# Substitutions in a minibinder against the bacterial DNA-binding protein HU

The binder covers a largely helical surface of HU, where alanines, aliphatic side chains and a tryptophan lie among charged and polar residues. It is an 81-residue minibinder that meets this surface with its second and third helices.

Target sequence: MNKADLAAVIADHLGLHKKQGEDIVDALQWAVTDALARQEEVTIAGFGTFSSRVRSARMGVNPRRPSERIRVPEVLVPKFKAGKALKDALKASHRAGGSSASASVEPVSSMSPPTALPGDSPSSI

Starting binder sequence: SGSEEAEILEIIAELKRQARGVESKLIKFLLAFLEAYGRFLRRYIRENAGNPGAEREIREKRSLFRKVASIIAQLIRRAKQ

The predicted pose of the binder on its target:
Amino acid sequence: MNKADLAAVIADHLGLHKKQGEDIVDALQWAVTDALARQEEVTIAGFGTFSSRVRSARMGVNPRRPSERIRVPEVLVPKFKAGKALKDALKASHRAGGSSASASVEPVSSMSPPTALPGDSPSSI
Amino acid sequence: SGSEEAEILEIIAELKRQARGVESKLIKFLLAFLEAYGRFLRRYIRENAGNPGAEREIREKRSLFRKVASIIAQLIRRAKQ
């Protein structure tokens, strides 16, 4: 499932045109990116927490001039910590062998943006 | 600019007025999402004031903000029918 497929799922769920689903996904992607760039967390209750941490400054190699050492400044690296409800939903789905246990992970009413995507969602950091 | 930030706040305030009395958890969630996006966008505008390298991105993100706001307005209208 890629970004366009996700947008279609969201649009279908909300009774919207596919392009409107794409606009929602784009807005979510930017909002999460901007929050993490500011070292703020984005928590979706029952799903998980997006966060960032500072990785220490290090010395690297200039790929154009390999003999040159360059200082790679401290950088923010993204992280995702899955919530218990998401983990439990995946465990239940796997145990049931693919019958009705593809139980939906429902959006939660929270202040955080939604990112509910079961399966192959690349939420990794 | 202050006018760009004022537009964001006015759009949110208008949607909240339109959503008065609507008991949809989905609409309440989407409004909270738009508020968060608006806060981040306003900070981005302020932090990049006078940065020509950010003008296109600000324009694009404001356009996206307005598109999401329009979607929420549509959902509110449907919920009141």

All structures here are models, and every effect on binding is a prediction drawn from them, not a measurement. Each variant is compared with the parent sequence, meaning the best design up to that point.

## F40N, L41M and K67H

Together, F40N, L41M and K67H are predicted to weaken binding, and the parent sequence is kept. In the parent, binder F40 lies against HU W30, A31 and A35, L41 meets the same tryptophan, and K67 rests on HU D23. The variant cannot be placed reliably on the target, so its contacts offer no explanation, and no single substitution can be blamed.

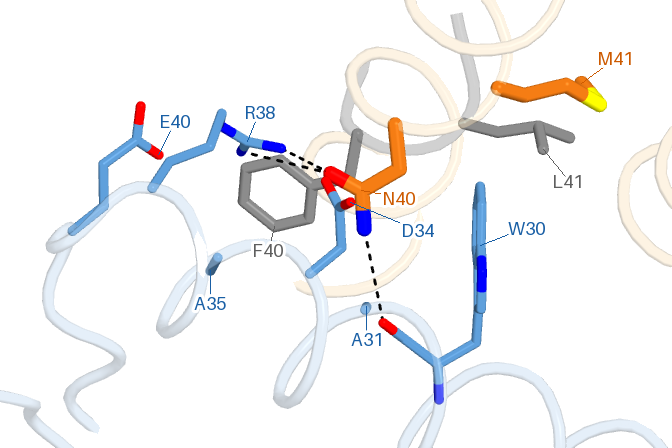
F40N and L41M near HU W30, A31 and A35, with old side chains in gray, new ones in orange and target residues in blue. The close-ups each come from a single predicted structure, whose polar contacts are dashed; a bond that most other predictions lack is treated as absent in the text.

## A36M

A36M is predicted to strengthen binding greatly and is carried forward. The alanine, on helix 2, has no stable contact with HU, whereas methionine reaches V42 on a target strand. The longer, flexible side chain probably buries nonpolar surface that a methyl group cannot reach.

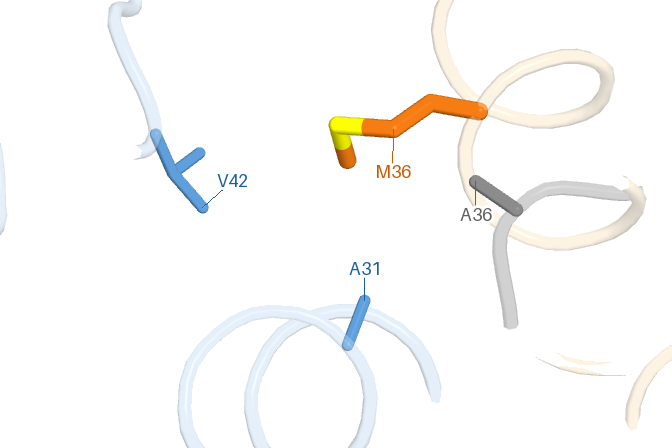
A36M beside HU A31 and V42.

## F40G

Stronger binding is predicted for F40G, which joins the parent sequence. The phenylalanine on helix 2 covers HU W30, A31 and A35, while glycine only grazes W30, D34 and R38. Binder M36, however, gains a contact with HU A31. Although glycine usually costs helix stability, removing the ring may let its neighbors settle more favorably against the target.

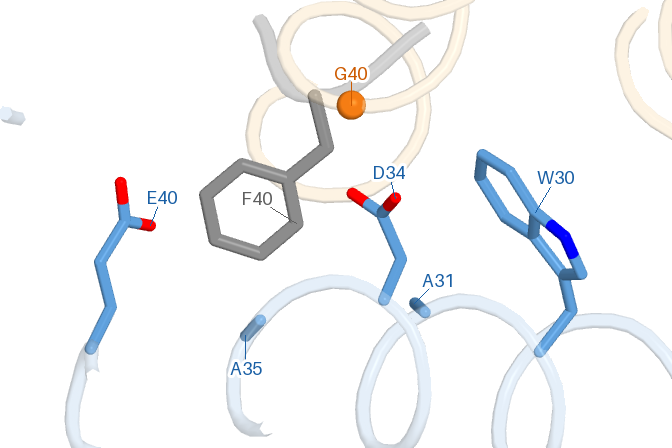
F40G facing HU W30, A31, D34 and A35.

## L64M

L64M is expected to weaken binding and is set aside. From helix 3, both side chains lie against HU D23, D26 and A27, so the contacts do not explain the difference. Methionine's greater flexibility may carry a cost when it reaches no new partner.

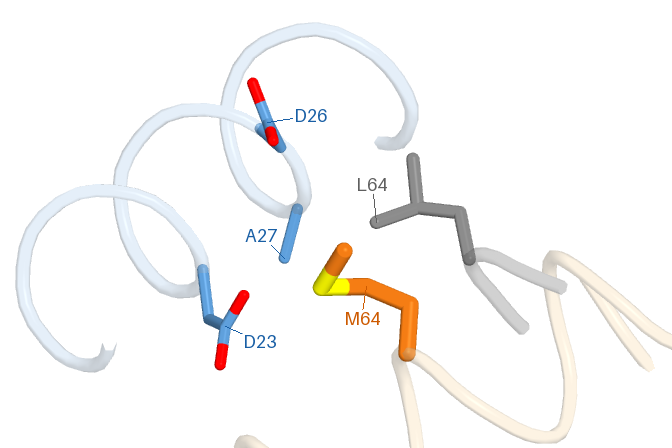
L64M against HU D23, D26 and A27.

## V68R

The prediction for V68R is much weaker binding, so valine stays. This helix 3 residue lightly touches HU D23, I24 and A27, and the variant has no dependable bound model. Arginine could in principle pair with the aspartate, but there is probably too little room for a long, charged side chain.

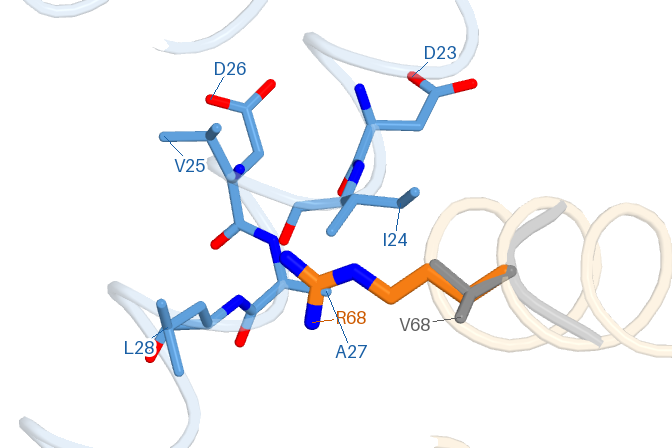
V68R laid onto the parent's pose, near HU D23, I24 and A27.

## K61M, Q74T and R78S

Combining K61M, Q74T and R78S is predicted to weaken binding sharply, and none is retained. On helix 3, methionine preserves the lysine's contact with HU W30. The shorter threonine and serine, however, lose the hydrogen bonds from binder Q74 to HU Q20 and from binder R78 to the backbone of HU L14 and G15, and the binder shifts. Losing these polar anchors is a plausible cause, though the individual effects are not separated.

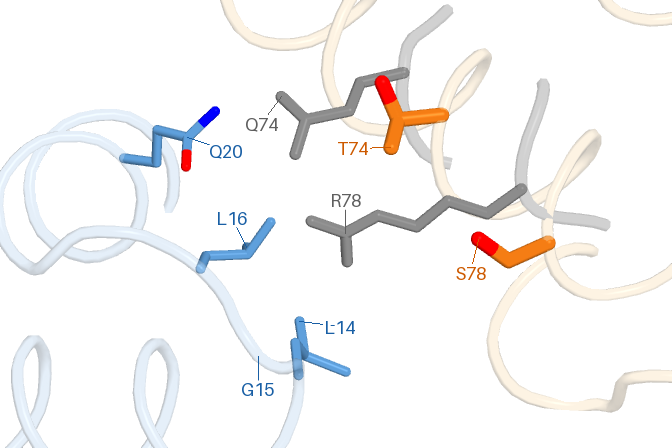
R78S and Q74T near HU L14, G15, L16 and Q20.

## Q74L

Q74L leaves predicted binding about the same, and glutamine is kept. Leucine gives up the hydrogen bond to HU Q20 and only brushes L16 and Q20. That bond thus appears dispensable, which points tentatively to R78S, or the combination of changes, as the source of the preceding loss.

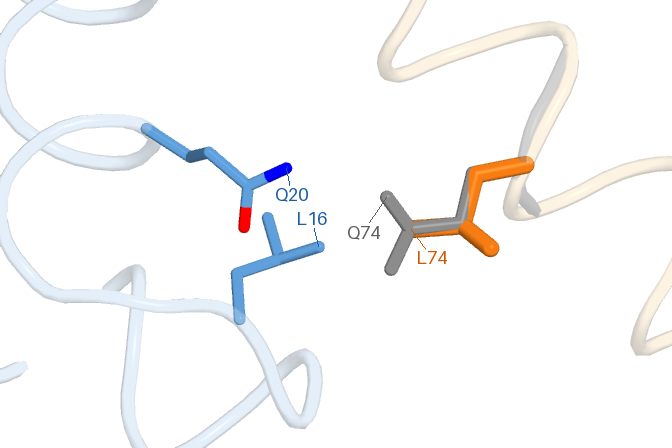
Q74L near HU L16 and Q20, with the parent binder laid onto the new pose.

## F33L and L64N

The pair F33L and L64N is predicted to strengthen binding, and both enter the parent sequence. On helix 2, leucine maintains the phenylalanine's contacts with HU A27 and L28. On helix 3, asparagine only skims HU D23, D26 and A27, where leucine sat firmly. A smaller hydrophobic residue may fit better at position 33, but neither substitution is tested alone.

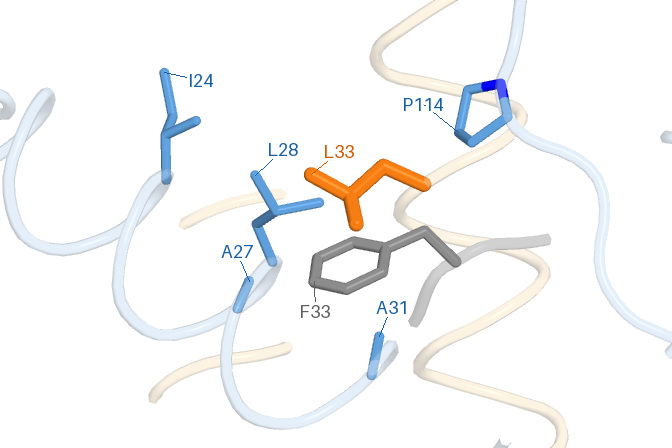
F33L beside HU I24, A27, L28 and A31.

## K67R and L75Y

With K67R and L75Y, modeled binding weakens greatly, and the parent sequence stands. On the parent's helix 3, K67 rests on HU D23 near the like-charged K19, and L75 lightly meets HU L14 and L16. The variant's placement is too uncertain to assign contacts. Either larger side chain might crowd this end of the interface.

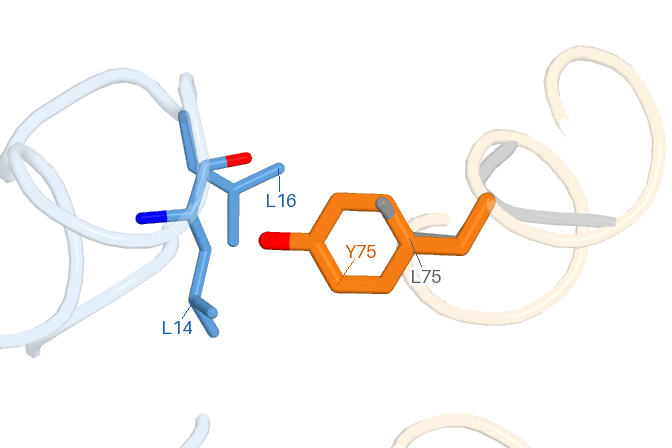
L75Y laid onto the parent's pose, near HU L14 and L16.

## L26I and G40F

Introducing L26I with G40F is predicted to weaken binding, so neither is adopted. Isoleucine, on helix 2, keeps the contact with HU L14 and adds V108 and S109. The restored phenylalanine covers HU W30, A31, D34, A35 and A116, and binder R43 gains a salt bridge to HU D34. More contacts therefore need not mean a better design. The result agrees with the earlier preference for glycine at position 40, although L26I may contribute.

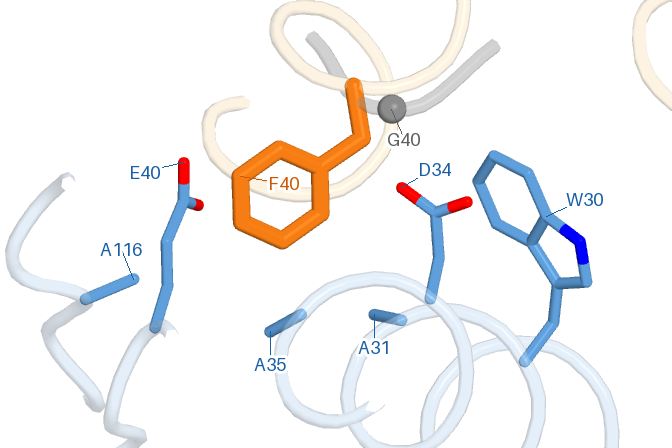
G40F among HU W30, A31, D34, A35 and A116.

## E35R

E35R has essentially no predicted effect on binding and is not kept. Neither side chain at this helix 2 position makes lasting contact with HU, which probably explains why the charge reversal is tolerated.

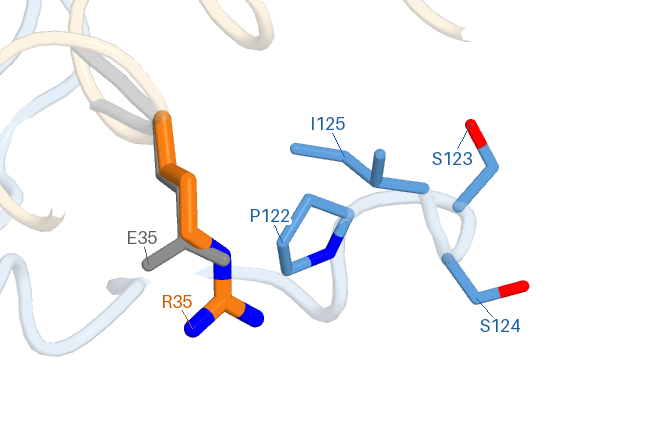
E35R with HU P122, S123, S124 and I125.

## E47R and K61L

Computed binding is little changed by E47R and K61L, and the parent sequence remains. On helix 2, arginine replaces a salt bridge to HU R38 with a close approach of like charges. Leucine, like the lysine before it, lies against HU W30. Binder Y37 also loses contact with HU A31, and binder L41 with HU W30. The contacts do not explain why these losses are tolerated, though the substitutions may offset each other.

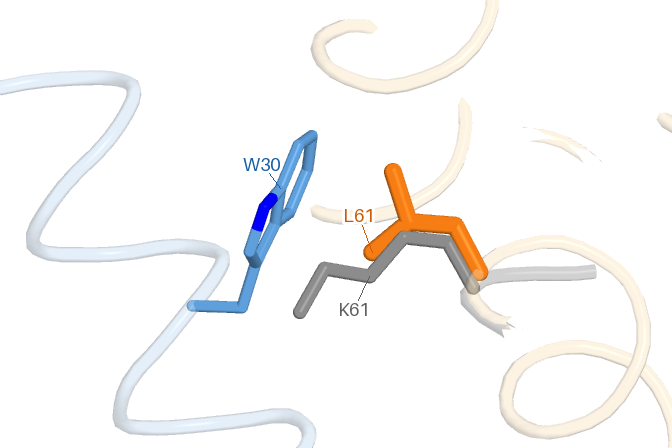
K61L against HU W30.

## K25E

K25E is predicted to leave binding much as it is and is not carried forward. The helix 2 lysine has no regular partner, while glutamate meets S109 in the C-terminal stretch of HU. That stretch is probably flexible, so touching it may be worth little.

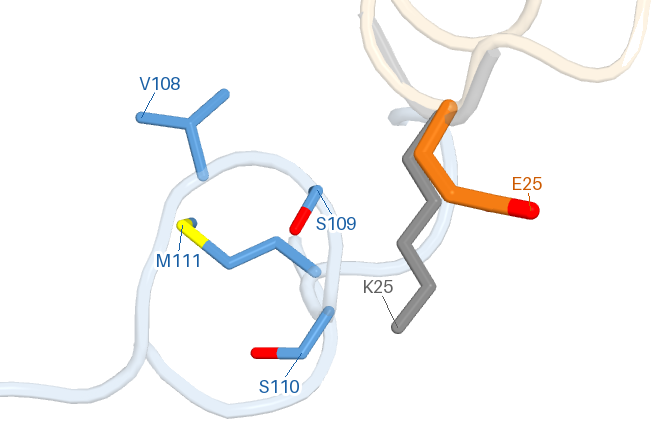
K25E near HU V108, S109, S110 and M111.

## I12V

No appreciable change in binding is predicted for I12V, and isoleucine stays. The position is on helix 1, where neither residue consistently touches HU. Binder R43 gains a salt bridge to HU D34, without evident benefit.

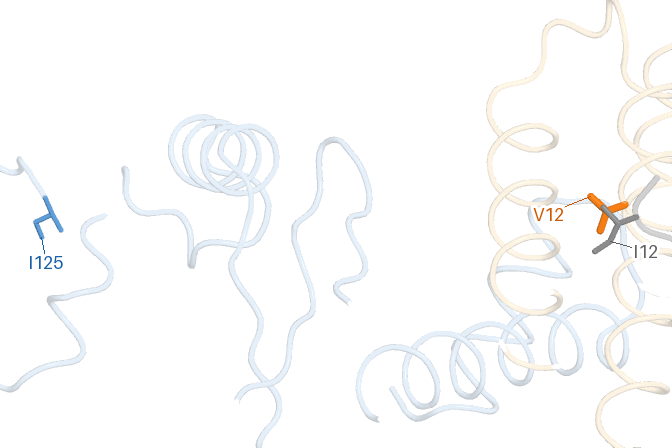
I12V with HU I125.

## L26T, A32F and N64L

L26T, A32F and N64L are together predicted to strengthen binding, giving a new parent sequence. On helix 2, threonine keeps the contact with HU L14, and phenylalanine just reaches HU V42 and T43, where alanine had no stable partner. Leucine at position 64 again sits firmly on HU D23, D26 and A27.

The binder also shifts: its R43 pairs with HU D34, while its L41 and V68 lose contact with HU W30 and D23, respectively. Added nonpolar packing may account for the gain, but the credit belongs to the set.

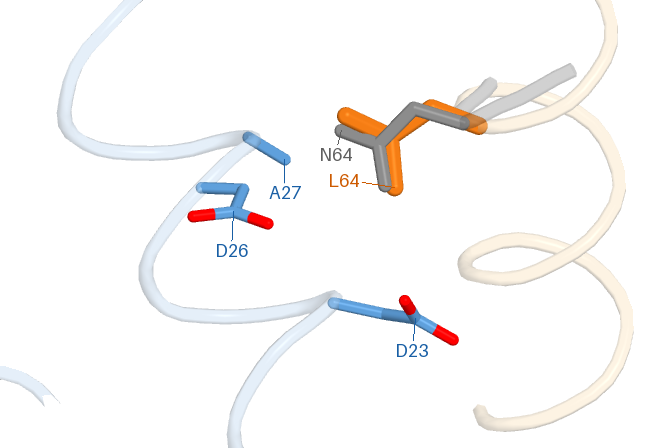
N64L against HU D23, D26 and A27.

## Q74E

Predicted binding holds steady with Q74E, and glutamine is retained. Glutamate has nearly the same shape and preserves the hydrogen bond to HU Q20, so the added charge appears to matter little.

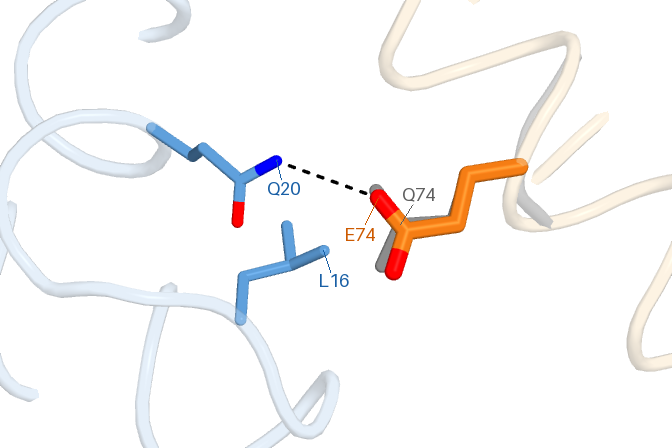
Q74E beside HU L16 and Q20.

## L26T, A32F, F33L, A36M and F40G combined

The best design carries these five substitutions, all on helix 2, and is predicted to bind far more strongly than the starting sequence.

Final binder sequence: SGSEEAEILEIIAELKRQARGVESKTIKFLLFLLEMYGRGLRRYIRENAGNPGAEREIREKRSLFRKVASIIAQLIRRAKQ

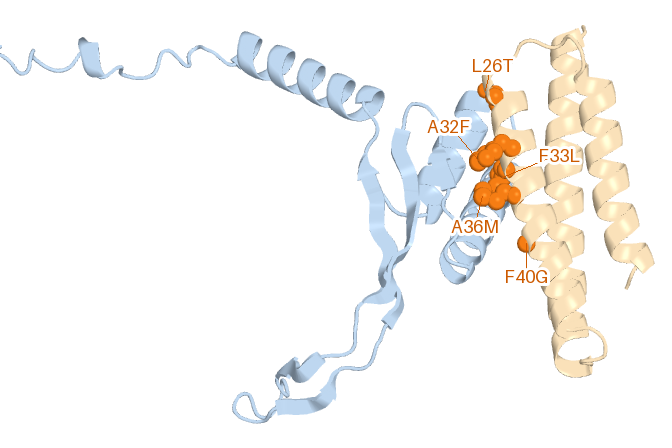
The final complex, with HU in pale blue, the binder in pale orange and side chains that differ from the start as orange spheres.

The predictions favor a largely nonpolar binder face. On helix 2, F29, L30, L33, M36 and Y37 cover HU I24, A27, L28, W30, A31, V42 and I44. The clearest preferences are a long hydrophobic side chain at position 36 and glycine over phenylalanine at 40. On helix 3, leucine is favored over methionine at 64, K61 rests on HU W30, and I71 covers HU L16, Q20 and I24.

Polar residues border this face. Binder R43 pairs with HU D34 and E40, and binder E47 with HU R38, though neither is shown to be essential. Binder R78, which hydrogen bonds to the backbone of HU L14 and G15, seems worth preserving, whereas position 74 accepts leucine or glutamate.

The models disfavor arginine at position 68 and, less conclusively, enlarging 67 and 75 together or shortening 74 and 78 together. The substitutions at peripheral positions 12, 25 and 35 bring no predicted gain. Overall, the predictions favor side chains sized to fit the helix and adjoining strand of HU over those that merely add contacts.